A helical minibinder against a DUF4377 domain-containing protein

The binder covers a face of β-strands rich in aromatic side chains and extends onto a neighboring stretch of helix and loop, where hydrophobic residues lie among glutamates. This surface belongs to a DUF4377 domain-containing protein from Bacteroidota. The binder has 91 residues and meets it chiefly through the first and third of its three helices. All structures and binding effects here are model predictions, and experiments might show otherwise.

Target sequence: MFKRQHIYLLSCLLSALILLNSCEEIVEEILVGCNSYNYPVLVEKQLKDGKVNVFYSDHVWAEIKNDPQDDSDYNYHFNVSDGLPDGMNWFVEGRRVIFEGTPTESGSFGFMVEVWAEVNEEWLYTEDIPELCTEYASEGFTIYIGE

Starting binder sequence: QQRQRQREQQQRELQEMRQSLREIAQVLQQVSGSPGAGQAARQFQQLVQVARRVANSQNNDSLFRNYREYFQVRKRLRRNLRRVRRRQRRQ

This is the structural model for those sequences.
């Protein structure tokens, strides 16, 4: 009698442990599997070099990976960290972040760009709105300013 | 110049937020009295509070964080309003 109850109890506990492990593995696969779903990226680019007291203009941009649709179907919201050279600033045009100005110091200037994207579709009448797997991305960039 | 362009970008984003709030308020009016409309109205009050934080942000980092919260709350509210409206149309 005790041996049979022990076997059933152990079997129930083992089944529960297997289910918990299977759930964790499924969640991990979903979280890692975004490569097959739409998500924002900041496109990697080496920003051009500049010179002190020379007007500089360059840009980076965002896009949605794995989307066969036009990237204009999304709204993009950006932030740029501190770290741009003195004399320079940034602003946004559509899905581009533009770095412009006349730097007043030489050096290597690193900064982060962040983007948050949302689908720009009619929300009230559409039942099958495309969804982003993730909505946020960040990337580091560097501008080198020579003498 | 570059600061002027950044200010113009921020003004366009604030205007788009204000327009979206008006649109949602109109939808709330249309679904008044339906099951779920009360919860949507409370979510809209939360959204307005977050929108005020966006408008009052003092730097780009807080502006960006507050916009992220605004869009997340708005996304959930829009989903709820779609469901409420769909249910109303079936009756």

At the outset, binder Phe64, Arg68 and Phe71 on helix 3 gather around target Trp116, while both long helices contact target Trp123. Each mutant carries substitutions in the binder and is compared with the template, the best design up to that point.

1. Phe71Asn/Arg78Phe/Leu81Lys, compared with the starting template, is predicted to reduce affinity for the target greatly. The mutant cannot be placed reliably, so only the old contacts are informative. Phe71 lies against target His77, Trp116 and Glu118, and Arg78 and Leu81 against target Trp123. Exchanging phenylalanine and leucine for polar residues plausibly strips away nonpolar contact at both sites.

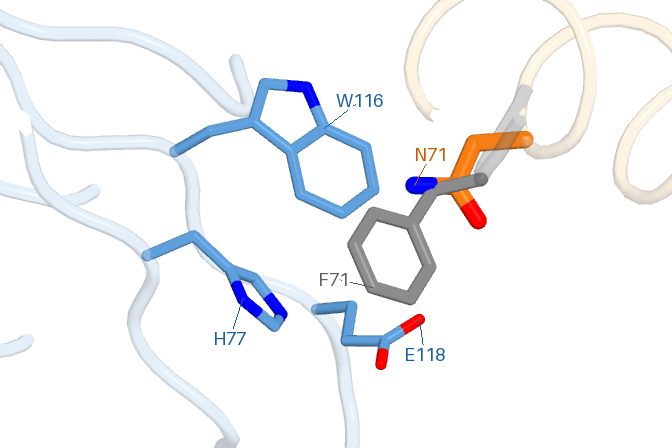
Phe71Asn beside target His77, Trp116 and Glu118, with the mutant laid onto the earlier pose and the old side chain in gray, the new in orange and target residues in blue. These views use one predicted model apiece and draw its polar contacts as dashes; the text goes by what most predictions agree on, which may be fewer bonds.

2. With Arg3Thr/Arg68Met, the modelled association with the target seems to improve. Thr3, in the opening loop, rests against target Asn89, which Arg3 only grazes. Met68 keeps arginine's contacts with target Trp116 and Tyr136, and its flexible, uncharged chain may suit these rings better. The pose shifts: binder Gln6 and Glu13 gain hydrogen bonds to target Asn89 and His77, respectively, while Gln2 and Gln9 lose theirs to the target backbone. This mutant becomes the template.

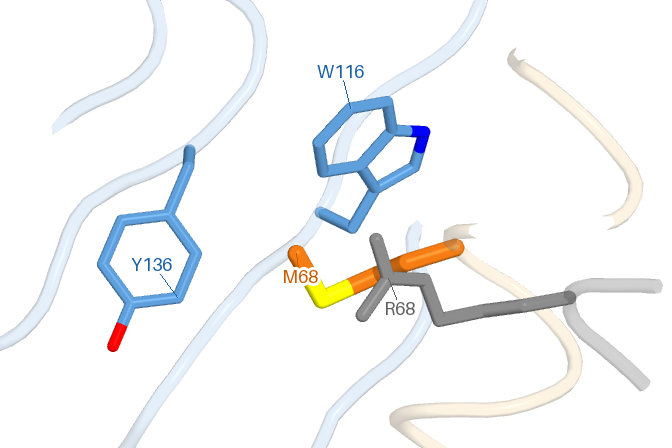
Arg68Met with target Trp116 and Tyr136.

3. According to the structural model, Glu13Asn/Lys75Tyr decreases binding. Glu13 on helix 1 hydrogen-bonds to target His77, and Lys75 on helix 3 forms a salt bridge with target Glu135. Neither replacement finds a lasting partner, and the pose moves. Asparagine is probably too short, and tyrosine has no positive charge to offer. The template stays.

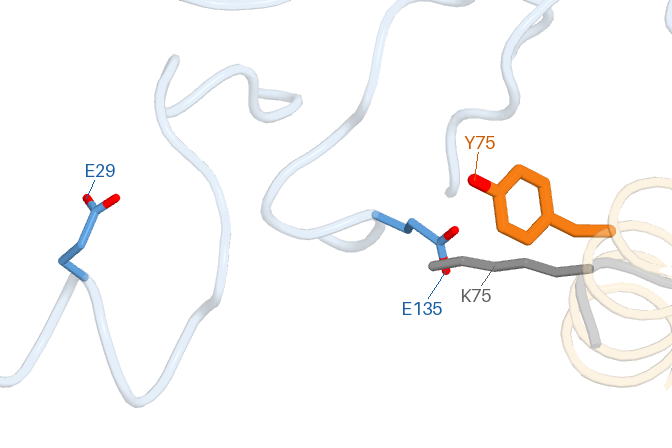
Lys75Tyr with target Glu29 and Glu135.

4. Glu13Phe/Asp61Gln/Arg83Phe sends predicted binding far below the template's, and no dependable pose emerges. In the template, Glu13 and Asp61 hydrogen-bond to target His77 and Asn79, and Arg83 pairs with target Glu28. Phenylalanine can reproduce neither a hydrogen bond nor a salt bridge, a likely cost, although the three effects cannot be separated.

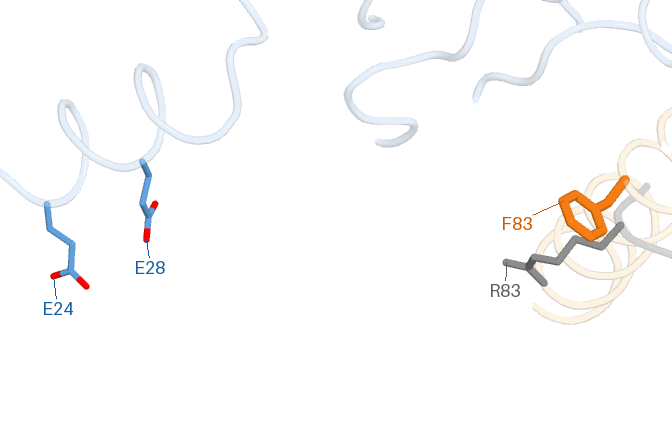
Arg83Phe with target Glu24 and Glu28.

5. The Gln30Met/Phe64Tyr/Arg78Met mutant's computed grip is much looser than the template's, and its placement is uncertain. Gln30 has no stable contact to lose, while Arg78 touches target Trp123 and bonds to the backbone of Thr126. Phe64 is closely surrounded by target His77, Phe78, Asn79, Glu114, Val115, Trp116 and Tyr136. Such a pocket may have no room for an added hydroxyl.

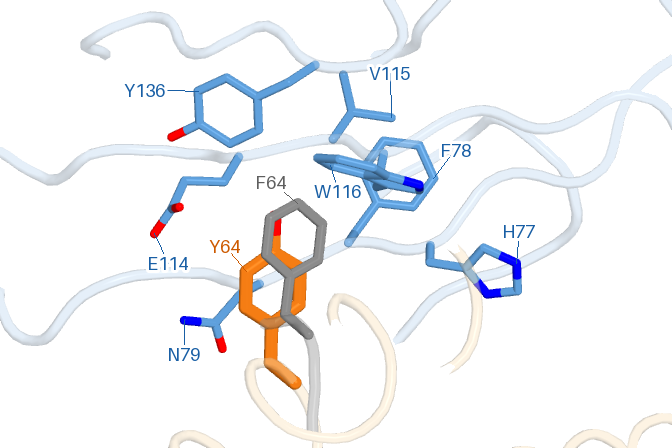
Phe64Tyr among target His77, Phe78, Asn79, Glu114, Val115, Trp116 and Tyr136.

6. Following Arg74Glu/Arg78Tyr/Arg85Leu, the target is expected to be bound about as well as by the template. Glu74 turns a salt bridge with target Glu118 into a meeting of like charges, and Leu85 retains only a faint contact with target Tyr125. Tyr78 gives up the backbone hydrogen bond but lies against target Trp123 and Leu124, and binder Lys75 also reaches Trp123. The added nonpolar contact may offset the losses. The substitutions are not kept.

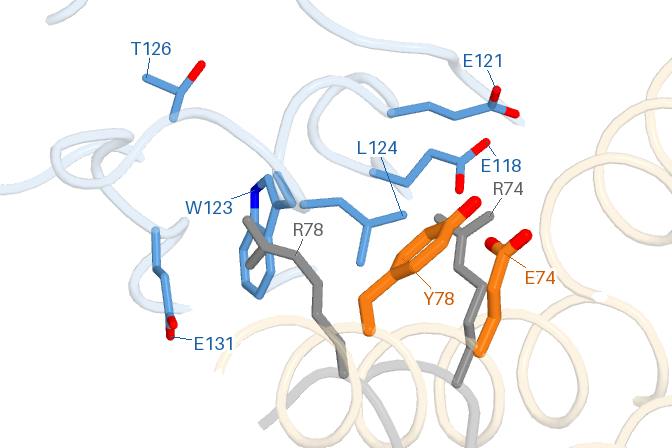
Arg78Tyr and Arg74Glu with target Glu118, Glu121, Trp123 and Leu124.

7. Glu13Gln/Gln43Val/Asp61Asn is predicted to preserve roughly the template's affinity. Gln13 and Asn61 keep the hydrogen bonds to target His77 and Asn79, and position 43 on helix 2 stays clear of the target. Each amide matches the length of the acid it replaces, suggesting that these bonds need reach more than charge. The template is unchanged.

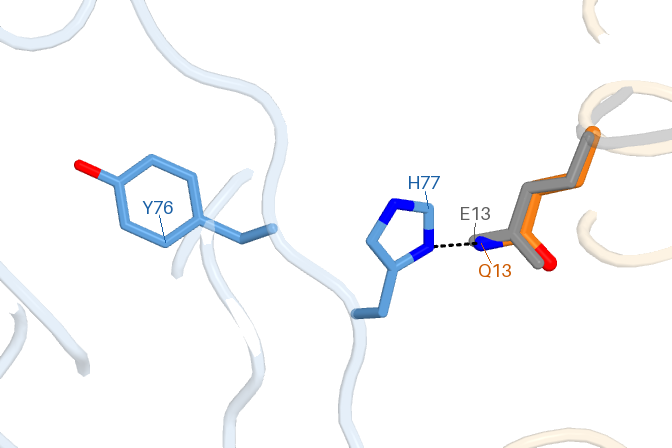
Glu13Gln with target Tyr76 and His77.

8. With Ile24Leu/Gln30Asn/Phe64His, the modelled association seems to deteriorate sharply. His64 hydrogen-bonds to target Asn79 but loses the rest of the phenylalanine pocket. Leu24 leaves target Trp123, Asn30 merely brushes target Tyr125, and the binder shifts. Together with mutant 5, this suggests that the pocket disfavors polar rings, though neither mutant alters position 64 alone.

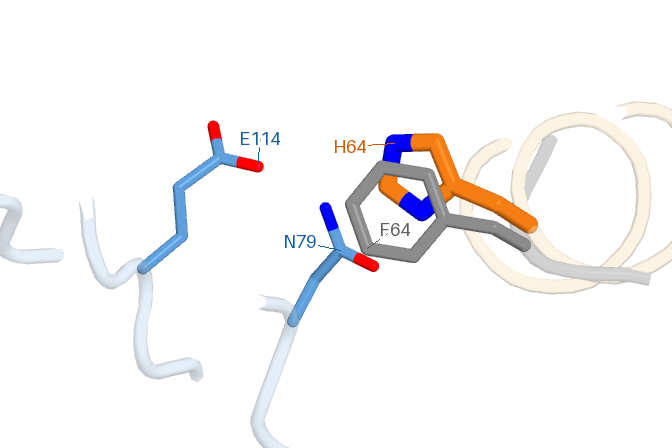
Phe64His with target Asn79 and Glu114, the old binder laid onto the new pose.

9. The structural model has Arg5Trp/Arg79Asn/Arg82Gly decreasing binding. Trp5 sits on target Phe91 as arginine does, and position 79 has no regular partner before or after. Gly82 forfeits a salt bridge with target Glu131 and may also destabilize helix 3, since glycine forms helices poorly. In the shifted pose, binder Glu13 loses its bond to target His77.

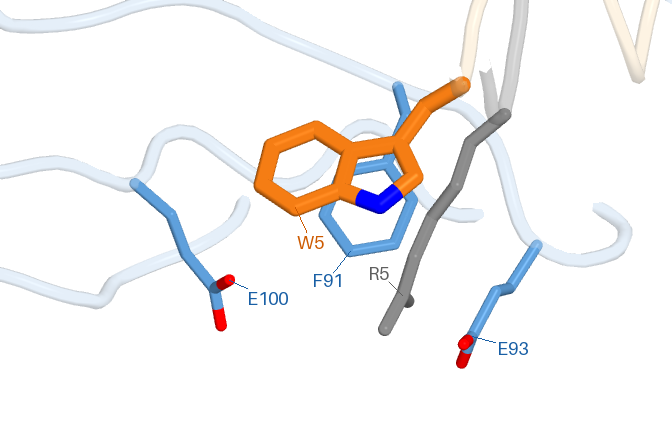
Arg5Trp with target Phe91, Glu93 and Glu100.

10. Gln43Asp/Asn60Tyr/Asp61Ser brings predicted binding down from the template's level. Asp43 remains outside the interface, and Tyr60 rests on target Trp90 just as the smaller asparagine does. Ser61 gives up the hydrogen bond to target Asn79, and binder Glu13 loses its bond to target His77. New contacts elsewhere apparently fail to compensate, but no single substitution can be blamed.

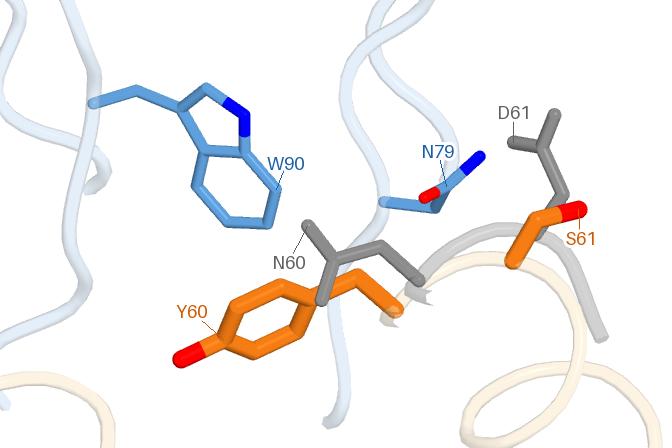
Asn60Tyr and Asp61Ser with target Asn79 and Trp90.

11. The Arg78Lys/Leu81Glu mutant's grip is computed to be looser than the template's. Lys78 trades arginine's contacts for a salt bridge with target Glu121, a hydrogen bond to Tyr125 and contact with Leu124. Glu81, however, no longer meets target Trp123 and Leu124, which leucine covers. As in mutant 1, a charge at position 81 seems a poor match for this hydrophobic patch.

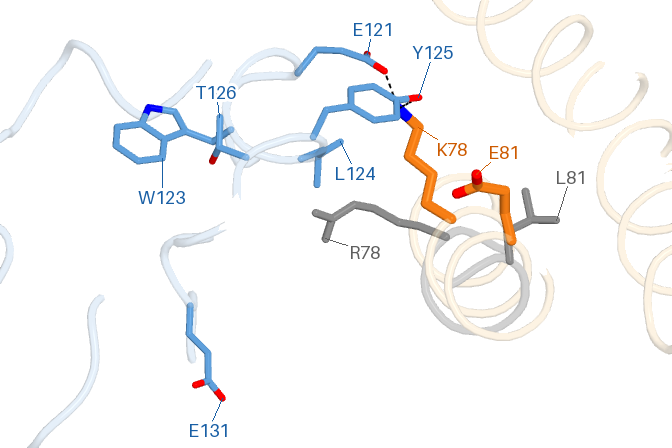
Arg78Lys and Leu81Glu with target Glu121, Trp123, Leu124 and Tyr125.

12. After Asp61Glu/Arg86Val, the target is expected to be bound less well. The longer Glu61 loses the hydrogen bond to target Asn79, and Val86 drops arginine's slight contact with target Glu127. Both changes also make the binder less positive or extend an acid toward an acidic surface, which may contribute. The template stands.

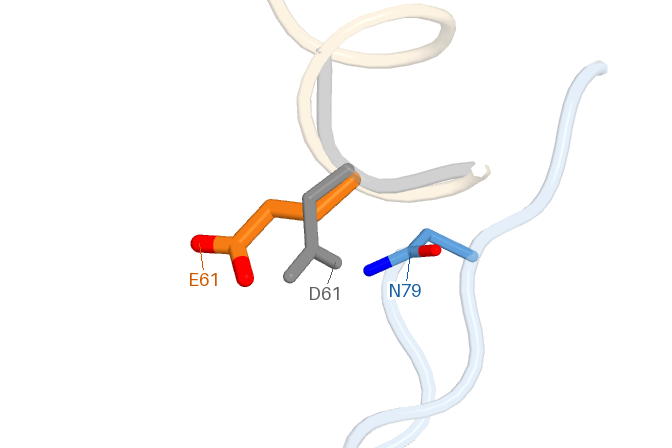
Asp61Glu with target Asn79.

13. Gln30Met/Arg76Met/Leu77Arg, compared with the template, is predicted to reduce affinity. None of these positions holds a steady contact with the target in either design. Far away, binder Thr3 and Gln6 release target Asn89, and Gln6 loses contact with the Trp90 side chain. The contacts do not explain how the substitutions cause this.

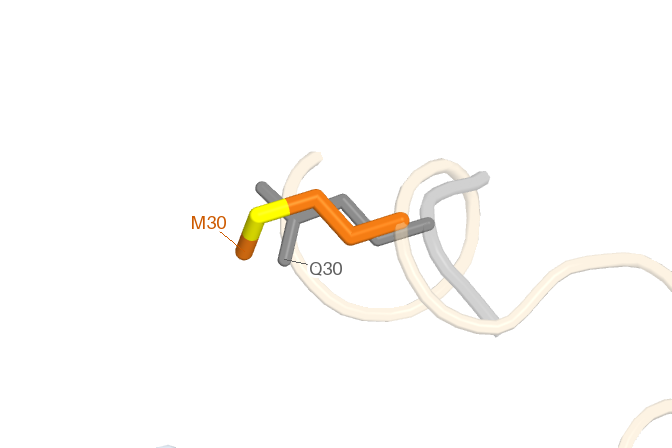
Gln30Met, with the old binder laid onto the new pose and no target residue near enough to draw.

14. With Glu23Arg/Val27Met/Asn56Gln, the association seems to strengthen in the model. Glu23 on helix 1 has no steady partner, whereas Arg23 forms a salt bridge with target Glu121 and leans on Leu124. Met27 keeps valine's contact with that leucine, and Gln56 stays off the target. Reversing the charge beside an acidic segment is the likeliest benefit, even though binder Arg65 loses a bridge to target Glu114. This mutant is the new template.

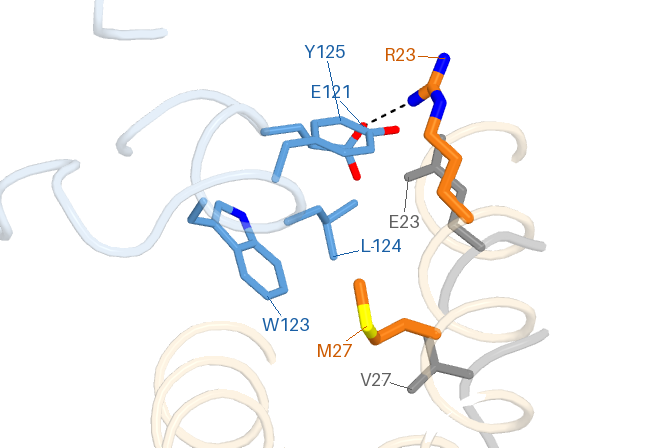
Glu23Arg and Val27Met with target Glu121, Trp123, Leu124 and Tyr125.

15. According to the structural model, Asp61Ser/Tyr67Leu/Arg78Met increases binding. Met78 exchanges arginine's contacts with target Trp123 and the Ile129 backbone for a nonpolar fit against Leu124 and Tyr125. Binder Arg74 and Arg82 settle against target Leu124 and Ile129, respectively. Ser61 loses the bond to target Asn79, and Leu67 only skims target His77. Arg78Met and Asp61Ser also occur in the poorer mutants 5 and 10, so either their effects depend on context or other substitutions cause those losses. All three are carried forward.

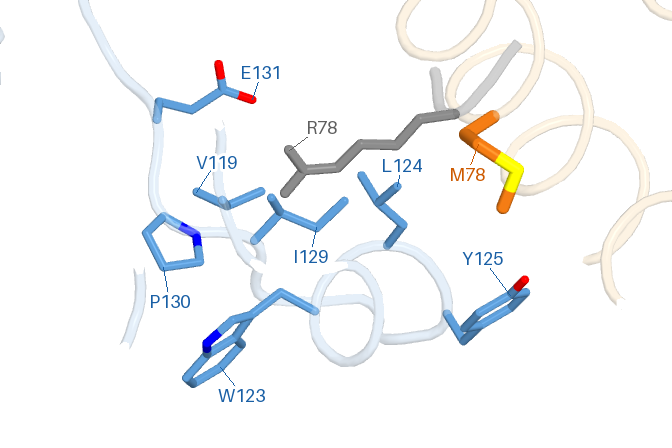
Arg78Met with target Trp123, Leu124, Tyr125 and Ile129.

16. Arg5Lys/Gln15Glu leaves predicted binding about level with the template's. Lys5 keeps the contact with target Phe91 but not the salt bridge to target Glu100, and position 15 stays out of contact. Binder Arg74 gains a bridge to target Glu121 and Arg85 a bond to the target's Tyr125 backbone, perhaps balancing the loss. The template is retained.

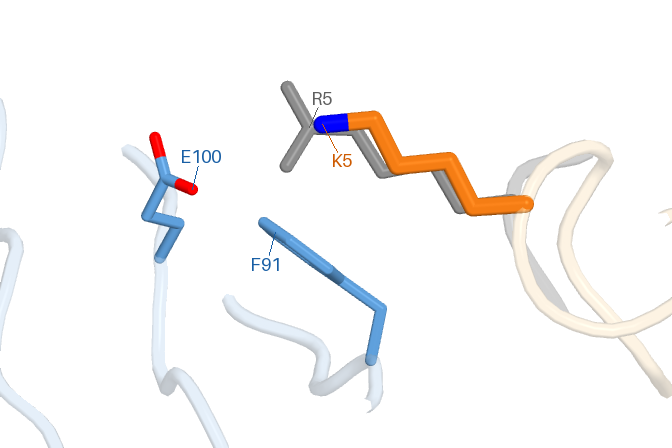
Arg5Lys with target Phe91 and Glu100.

17. The Met17Ile/Gln19Arg/Ser20Val mutant's modelled grip is tighter than before. Val20 replaces serine's hydrogen bond to target Glu121 with close contact against Glu121 and Leu124. Arg19, at a previously unengaged position, takes over the salt bridge to that glutamate from binder Arg23, while Ile17 stays off the target. The pair plausibly covers the leucine while still satisfying the charge, outweighing the approach of binder Glu16 to target Glu118 and Glu121. This mutant becomes the template.

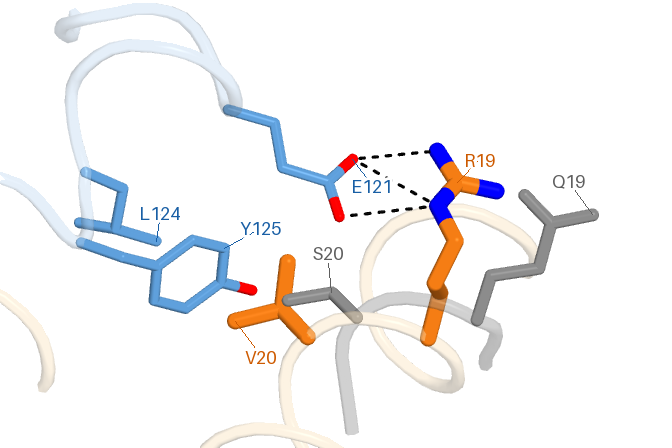
Ser20Val and Gln19Arg with target Glu121, Leu124 and Tyr125.

18. Following Val20Ser/Asn60Asp/Met68Arg, the target is expected to be bound far worse than by the template. Ser20 regains its hydrogen bond to target Glu121 but loses contact with Leu124. Asp60 and Arg68 keep the same neighbors, now placing charges against target Trp90 and against Trp116 and Tyr136, and binder Gln6 loses its bond to target Asn89. Two of the substitutions undo parts of earlier gains, which supports nonpolar residues at 20 and 68 without isolating either.

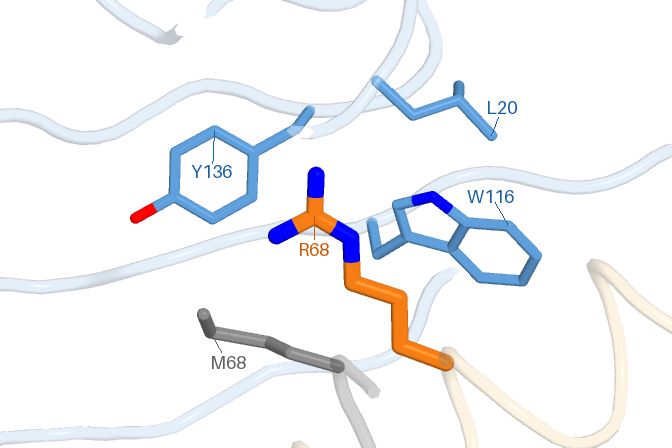
Met68Arg with target Leu20, Trp116 and Tyr136.

The best design overall is mutant 17, which accumulates the substitutions of mutants 2, 14, 15 and 17. It is predicted to bind far better than the starting design, and its interface is modelled with confidence.

Final binder sequence: QQTQRQREQQQRELQEIRRVLRRIAQMLQQVSGSPGAGQAARQFQQLVQVARRVAQSQNNSSLFRNLMEYFQVRKRLMRNLRRVRRRQRRQ

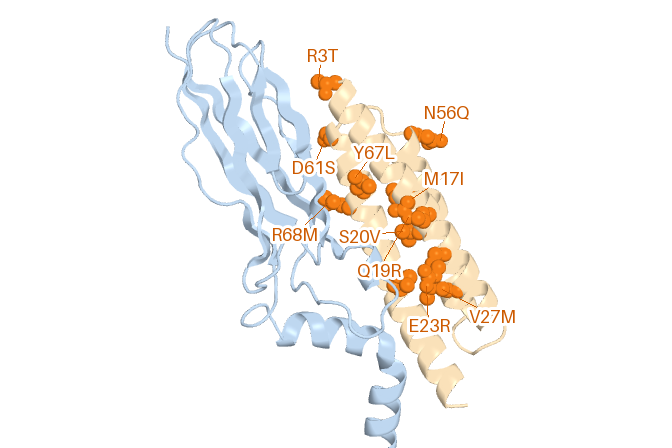
The final complex, with the target in pale blue, the binder in pale orange and side chains that differ from the start as orange spheres.

The predictions favor a nonpolar center on helix 3, with binder Phe64 in the pocket between target His77, Trp116 and Tyr136, flanked by Met68 and Phe71. They favor a second hydrophobic cluster around target Leu124 and Tyr125, supplied by binder Val20, Met27 and Met78, with leucine kept at 81. Around these, positive side chains suit the target's glutamates: binder Arg19 meets Glu121, Lys75 meets Glu135, and Arg86 and Arg89 meet Glu127. The bridges from binder positions 5 and 74 appear more dispensable. Binder position 13 is best served by glutamate or glutamine reaching target His77, while Thr3, Gln6 and Asn60 hold the edge at target Asn89 and Trp90. The changes to avoid, judging from mutants that each combine several, are polar rings at binder position 64, a small polar residue at 71, charges at 68 or 81, and glycine at 82.